# Antibody substitutions at the S4 domain of a tyrosine--tRNA ligase

The target is the S4 RNA-binding domain of tyrosine--tRNA ligase 1 from Pseudoalteromonas translucida: INIAELLVKSELASSKRTARELINANAIKINGEAITDEHAQLDFPLFDRFWVMQRGKKQFRLIKL

The starting antibody Fv, with VH and VL each numbered sequentially: VH: EVQLVQSGAEVKKPGSSVKVSCKASGGTFRNYRISWVRQAPGQGLEWMGGINLKYGFTNYAQKFQGRVTITADESTSTAYMELSSLRSEDTAVYYCARRSKGQSSDDDDIYSWGQGTLVTVSS VL: NFMLTQPHSVSESPGKTVTISCTRSSGDIDVYYVYWYQQRPGSAPTTVIYRDDQRPSGVPDRFSGSIDSSSNSASLTISGLKTEDEADYYCQSLDDETIGYVFGGGTKLTVL

Backbone model:
Amino acid sequence: INIAELLVKSELASSKRTARELINANAIKINGEAITDEHAQLDFPLFDRFWVMQRGKKQFRLIKL
Amino acid sequence: EVQLVQSGAEVKKPGSSVKVSCKASGGTFRNYRISWVRQAPGQGLEWMGGINLKYGFTNYAQKFQGRVTITADESTSTAYMELSSLRSEDTAVYYCARRSKGQSSDDDDIYSWGQGTLVTVSS
Amino acid sequence: NFMLTQPHSVSESPGKTVTISCTRSSGDIDVYYVYWYQQRPGSAPTTVIYRDDQRPSGVPDRFSGSIDSSSNSASLTISGLKTEDEADYYCQSLDDETIGYVFGGGTKLTVL
């Protein structure tokens, strides 16, 4: 799973370029863990169904598996 | 401990270019994120841009877009910042800084700074 | 796209407490983390606070950071001031529009 693509699909980022800039700036968390690599392996989903993506401190997106 | 050692001071003429090097030791260079920050005499810090070596990604402050190029050479563990079309207002100390250890998701700080490189632009 | 405004200088006596403010001119200060850097004369900056209120290893616990949403500001607080704390201090945050870093103008701390 490519995290930059998820950020664009979820509309947390307007483009893959912006998504990568946000990741590089440590502005992205998934399930509360900061993401520093768009290819990072994701932890287990919450309740076997969800990843909670976060941009900065206040923008959240729920990814349903 | 990661250390960053920069190239020596330079005196440049307006219109020329400067390329400052930043040699890293310790850690795994491929995992580094390197930022470049400058400080004009008596002024504050100004971010110029950075490179994520693992990702092969660079980004630049809008002010420097088109004049700055940030590169790295993994075989020598060295990052470079080149600033072109120099003007007198580019006189500053240029710092490289490593942002994280490159392996921890909770590390988002600039942990290590190079010693700085004075670039003087004068005619 | 915004400025981080700091007082130009602050001073206080050894053993006392000083607070350095960092006010964001537009947009909300608490959208992204704030970082604080110390720069002694002739030296490169070092990080003293990251992610609003966290201390790197080796930074004394008398350094603390906080966010005040009502004043749209961040603060660096140094208690038990020592003469070695005399330095310039810079706050820094992310500009969401450009995905670049913005530094505050810096504050000269004098310990008298």

Every structure and binding outcome described here is a computational prediction, not a measurement.

## CDR-L3 and CDR-H2 along the target helix

What does VL L94V do in CDR-L3? Predicted affinity falls, so the starting design stays. VL Leu94 rests against Ala25 in a target helix. The shorter valine may not reach that alanine, although the mutant cannot be placed reliably enough to check.

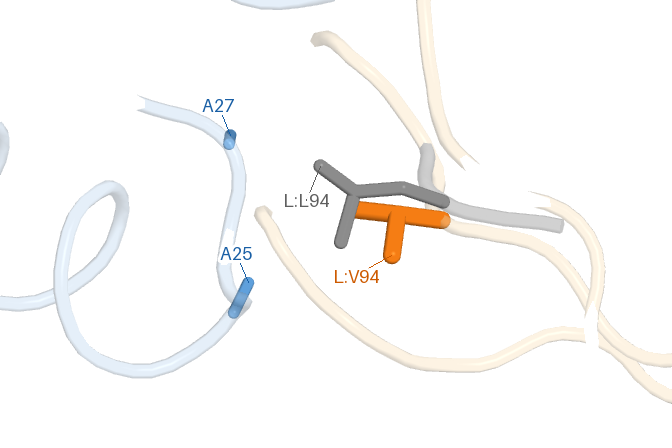
VL L94V near target Ala25 and Ala27, with the old side chain gray, the new one orange and target residues blue. In every panel, a dashed line is a polar contact in that particular model; only those that persist from model to model count as bonds in the text.

How does VH F57L fare in CDR-H2? It is predicted to be neutral and is not kept. VH Phe57 lies against the target's helical Arg17 and Glu21. Leucine may offer enough nonpolar surface to replace the ring, but its contacts are uncertain.

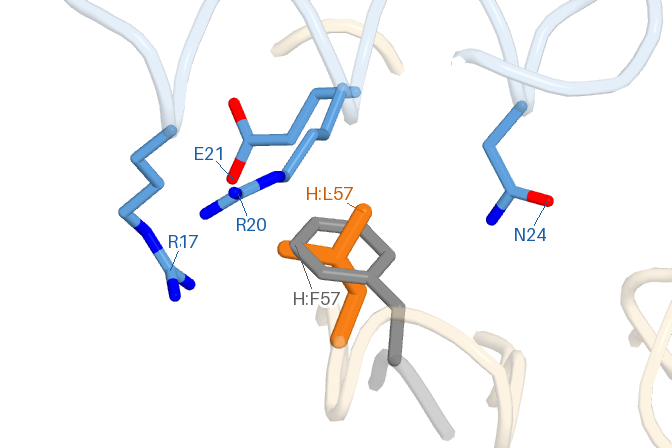
VH F57L near target Arg17, Arg20, Glu21 and Asn24.

## VL and the target's lysine loop

What follows from VL D30W in CDR-L1? The substitution is predicted to be deleterious and is dropped. VL Asp30 forms a salt bridge with target Lys58, while its backbone hydrogen-bonds to target Lys57. The mutant has no dependable model, but a bulky, uncharged ring plausibly suits this positive loop less well.

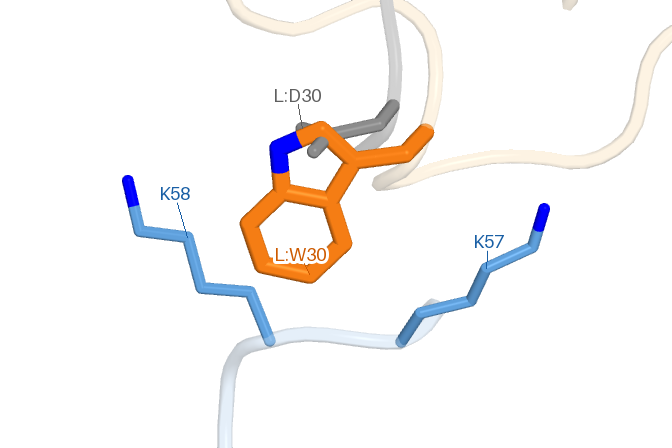
VL D30W beside target Lys57 and Lys58.

And VL D52L in CDR-L2? Predicted affinity falls below that of the starting design. VL Asp52 pairs its charge with target Lys57. Leucine is similar in size but cannot form that salt bridge, a likely cause even though the mutant's placement is unresolved.

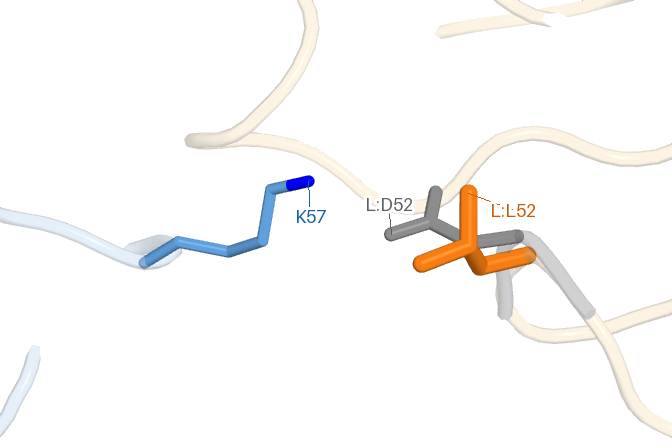
VL D52L, overlaid on the earlier design's pose, beside target Lys57.

## The middle of CDR-H3

What is the effect of VH S104I? Predicted affinity holds about level, and serine stays. Neither side chain keeps a consistent contact with the target, which may explain the tolerance. Elsewhere, VH Phe57 loses its contact with target Arg17 at no evident cost.

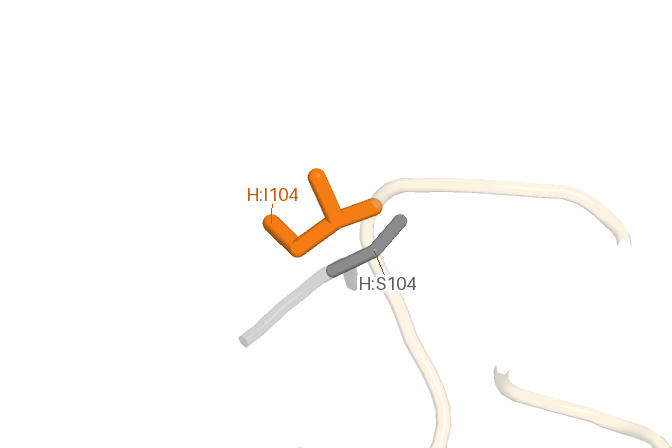
VH S104I, with no target residue near enough to draw.

What about its neighbor, VH Q103S? This mutant is predicted to be neutral, leaving the start as the best design so far. VH Gln103 has no stable partner on the target, so shortening it probably removes little. Where the serine sits is uncertain.

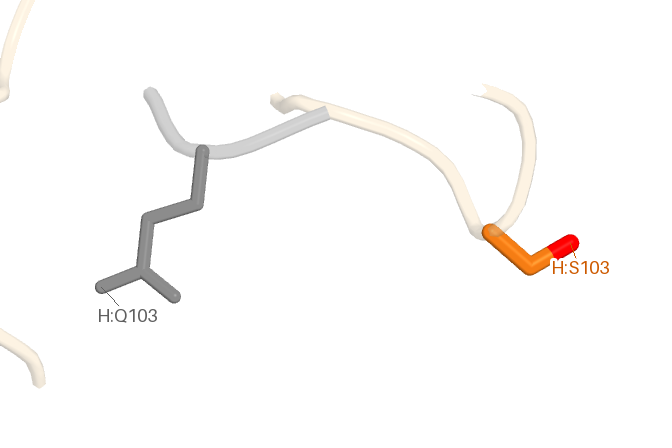
VH Q103S, overlaid on the earlier design's pose, with no target residue in drawing range.

## CDR-L1 and CDR-H2 opposite charged residues

What happens with VL V31D/Y33W in CDR-L1? Predicted affinity rises, and this becomes the best design so far. VL Asp31 keeps valine's backbone hydrogen bond to target Lys57 and adds a salt bridge to target Lys58, which VL Asp30 gives up. VL Tyr33 hydrogen-bonds to target Lys29 and touches Lys57; tryptophan loses that bond but spreads its larger ring over target Lys29, Gly56 and Lys57.

Other contacts shift too, with VL Tyr32 trading its hydrogen bond to target Arg55 for one to the Ala25 backbone. Charge pairing and broader packing could both help, but neither substitution can be credited alone.

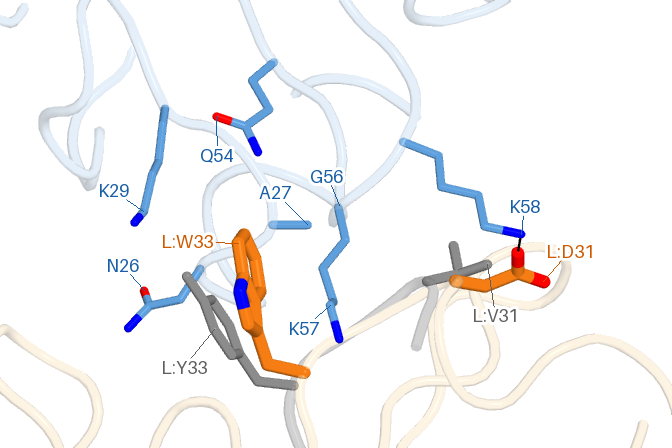
VL V31D/Y33W among target residues including Lys29, Gly56, Lys57 and Lys58.

How does the design respond to VH N59H in CDR-H2? The substitution is predicted to be strongly beneficial and is carried forward. Asparagine and histidine both lie against target Glu21, so the local contacts do not explain the size of the gain.

The ring may fit better there and settle the wider interface. VL Tyr32 regains its bond to target Arg55, VL Trp33 reaches target Ala27, and VL Arg51 bonds to the backbone of target Asn26. Meanwhile, VH Tyr55 and VL Tyr32 lose hydrogen bonds to the target backbone.

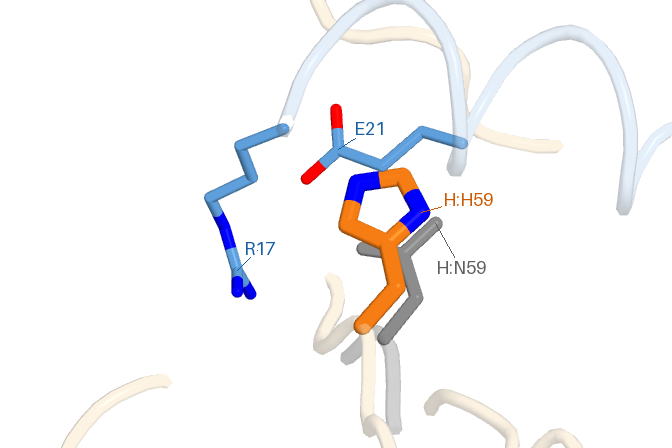
VH N59H near target Arg17 and Glu21.

Where does VL D30E/D31I lead? Predicted affinity falls sharply, and both aspartates stay. In the best design so far, VL Asp30 forms a salt bridge with target Lys57, and VL Asp31 with target Lys58. Glutamate holds its charge farther out, while isoleucine is branched and uncharged. Either could disturb the pairing, and no trustworthy structure separates their effects.

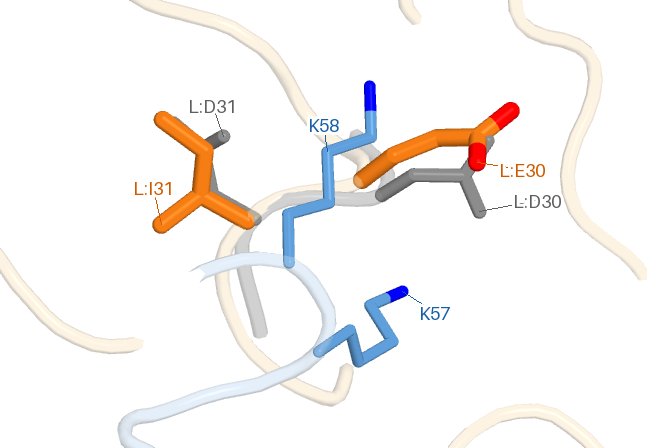
VL D30E/D31I beside target Lys57 and Lys58.

## CDR-H3 around target Asn26

Does VH R99K make a difference? It is predicted to be neutral, so arginine remains. VH Arg99 only grazes target Asn24, Ala25 and Asn26. Lysine keeps the positive charge and hydrogen-bonds to target Asn26, which VH Asp109 now also touches. Added contacts in a model need not raise predicted affinity.

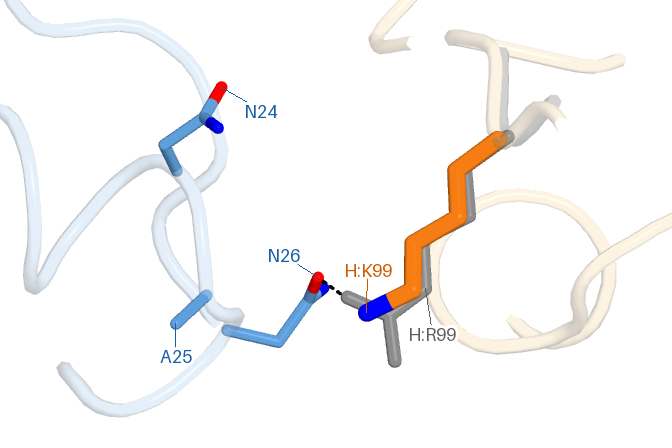
VH R99K near target Asn24, Ala25 and Asn26.

What comes of VH D108S? Predicted affinity rises, making this mutant the best design so far. Both residues hydrogen-bond to target Asn26 through their backbone, and serine loses aspartate's contact with target Thr36. These contacts do not account for the gain. Possibly serine avoids the cost of partly burying a charge against uncharged target residues.

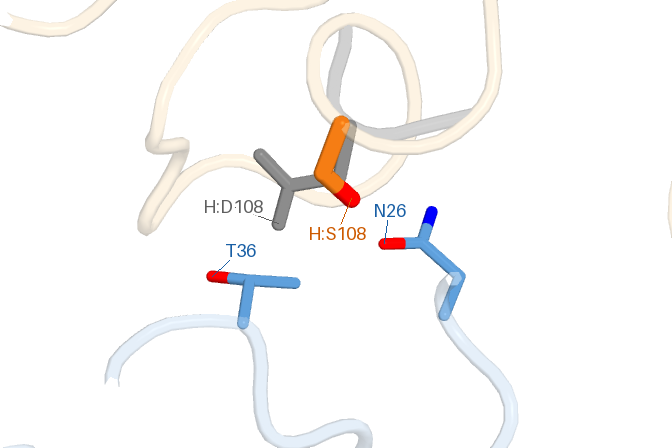
VH D108S near target Asn26 and Thr36.

## The Arg55 to Lys58 stretch and Glu21 of the target

How does VL D52Y perform in CDR-L2? It is predicted to be strongly deleterious and is set aside. Like leucine, tyrosine cannot replace the salt bridge from VL Asp52 to target Lys57. Its ring may also crowd the site, though the mutant's geometry is unclear.

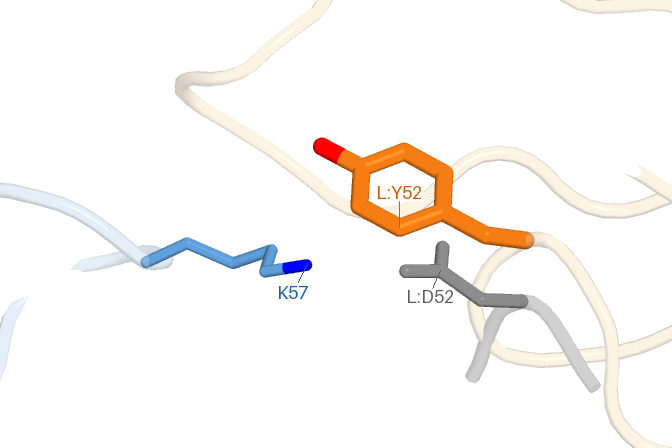
VL D52Y beside target Lys57.

What does VL D31Q change? Predicted affinity is about the same, and aspartate is retained. Glutamine preserves the backbone hydrogen bond to target Lys57 but loses the salt bridge to target Lys58. That bridge therefore seems dispensable, perhaps because VL Asp28 also pairs with this lysine.

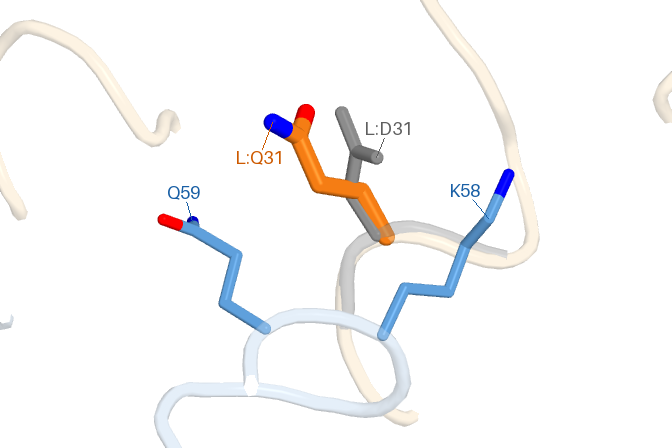
VL D31Q near target Lys58 and Gln59.

What results from VH H59N/VL D31S? The pair is predicted to be deleterious and is not adopted. In the best design so far, VH His59 both touches and hydrogen-bonds to target Glu21, whereas asparagine only brushes target Arg17 and Glu21. VL Ser31 keeps the backbone bond and loses the salt bridge, as glutamine does. The single substitutions at these positions point to losing histidine as the likelier cause, though serine is not tested alone.

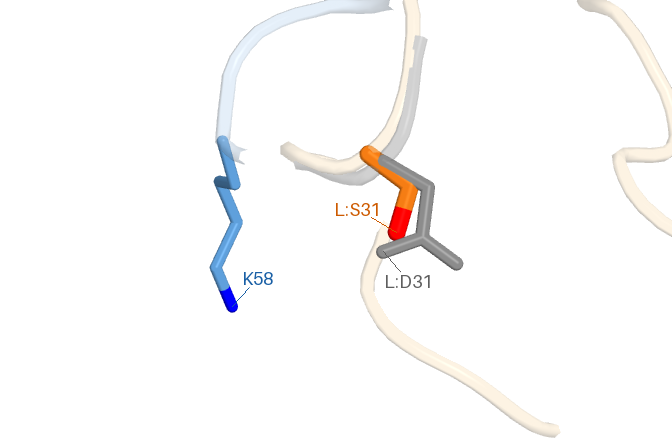
The VL D31S substitution beside target Lys58.

What is the outcome of VL Y32W in CDR-L1? Predicted affinity falls steeply, so tyrosine stays. VL Tyr32 nestles against target Ala27, Arg55 and Gly56 and hydrogen-bonds to that arginine. Tryptophan is wider and lacks the hydroxyl, so it may fit poorly where the target's strand meets its loop. No reliable model confirms this.

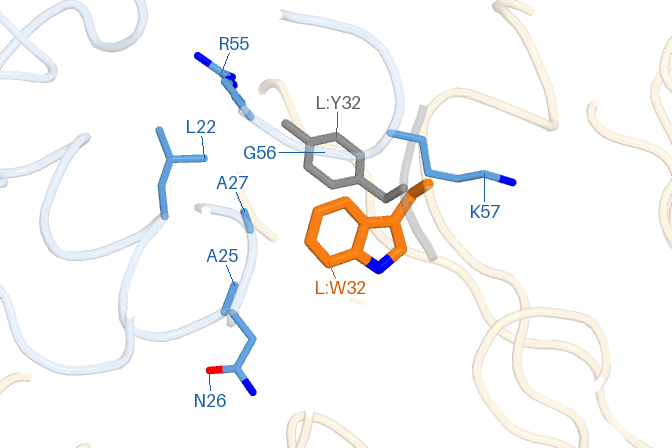
VL Y32W among target residues including Ala25, Ala27, Arg55 and Gly56.

## The whole interface

The best design overall carries VH N59H/D108S and VL V31D/Y33W. Its interface is modelled with confidence, and its predicted affinity is far above that of the start.

Its sequence: VH: EVQLVQSGAEVKKPGSSVKVSCKASGGTFRNYRISWVRQAPGQGLEWMGGINLKYGFTHYAQKFQGRVTITADESTSTAYMELSSLRSEDTAVYYCARRSKGQSSDDSDIYSWGQGTLVTVSS VL: NFMLTQPHSVSESPGKTVTISCTRSSGDIDDYWVYWYQQRPGSAPTTVIYRDDQRPSGVPDRFSGSIDSSSNSASLTISGLKTEDEADYYCQSLDDETIGYVFGGGTKLTVL

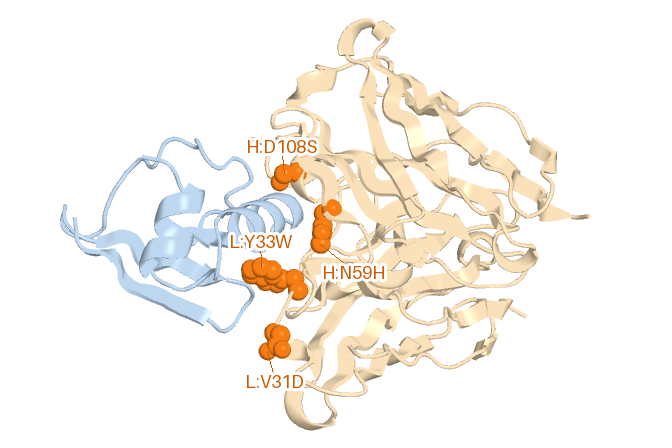
The final complex, with the target pale blue, the binder pale orange and side chains that differ from the start as orange spheres.

Opposite the target's Lys57 and Lys58 loop, the predictions favor aspartates at VL 30 and VL 52, with tyrosine at VL 32 reaching target Arg55. They also favor VL Trp33 together with VL Asp31, although uncharged glutamine serves about equally at VL 31. Along the target helix, they prefer histidine at VH 59 against Glu21 and leucine at VL 94 against Ala25. Near target Asn26, they prefer a small, neutral serine to aspartate at VH 108.

VH 57, 99, 103 and 104 tolerate the substitutions tried. The predictions argue against hydrophobic replacements for VL Asp30 or Asp52, the VL D30E/D31I pair, a larger ring at VL 32, valine at VL 94 and asparagine at VH 59.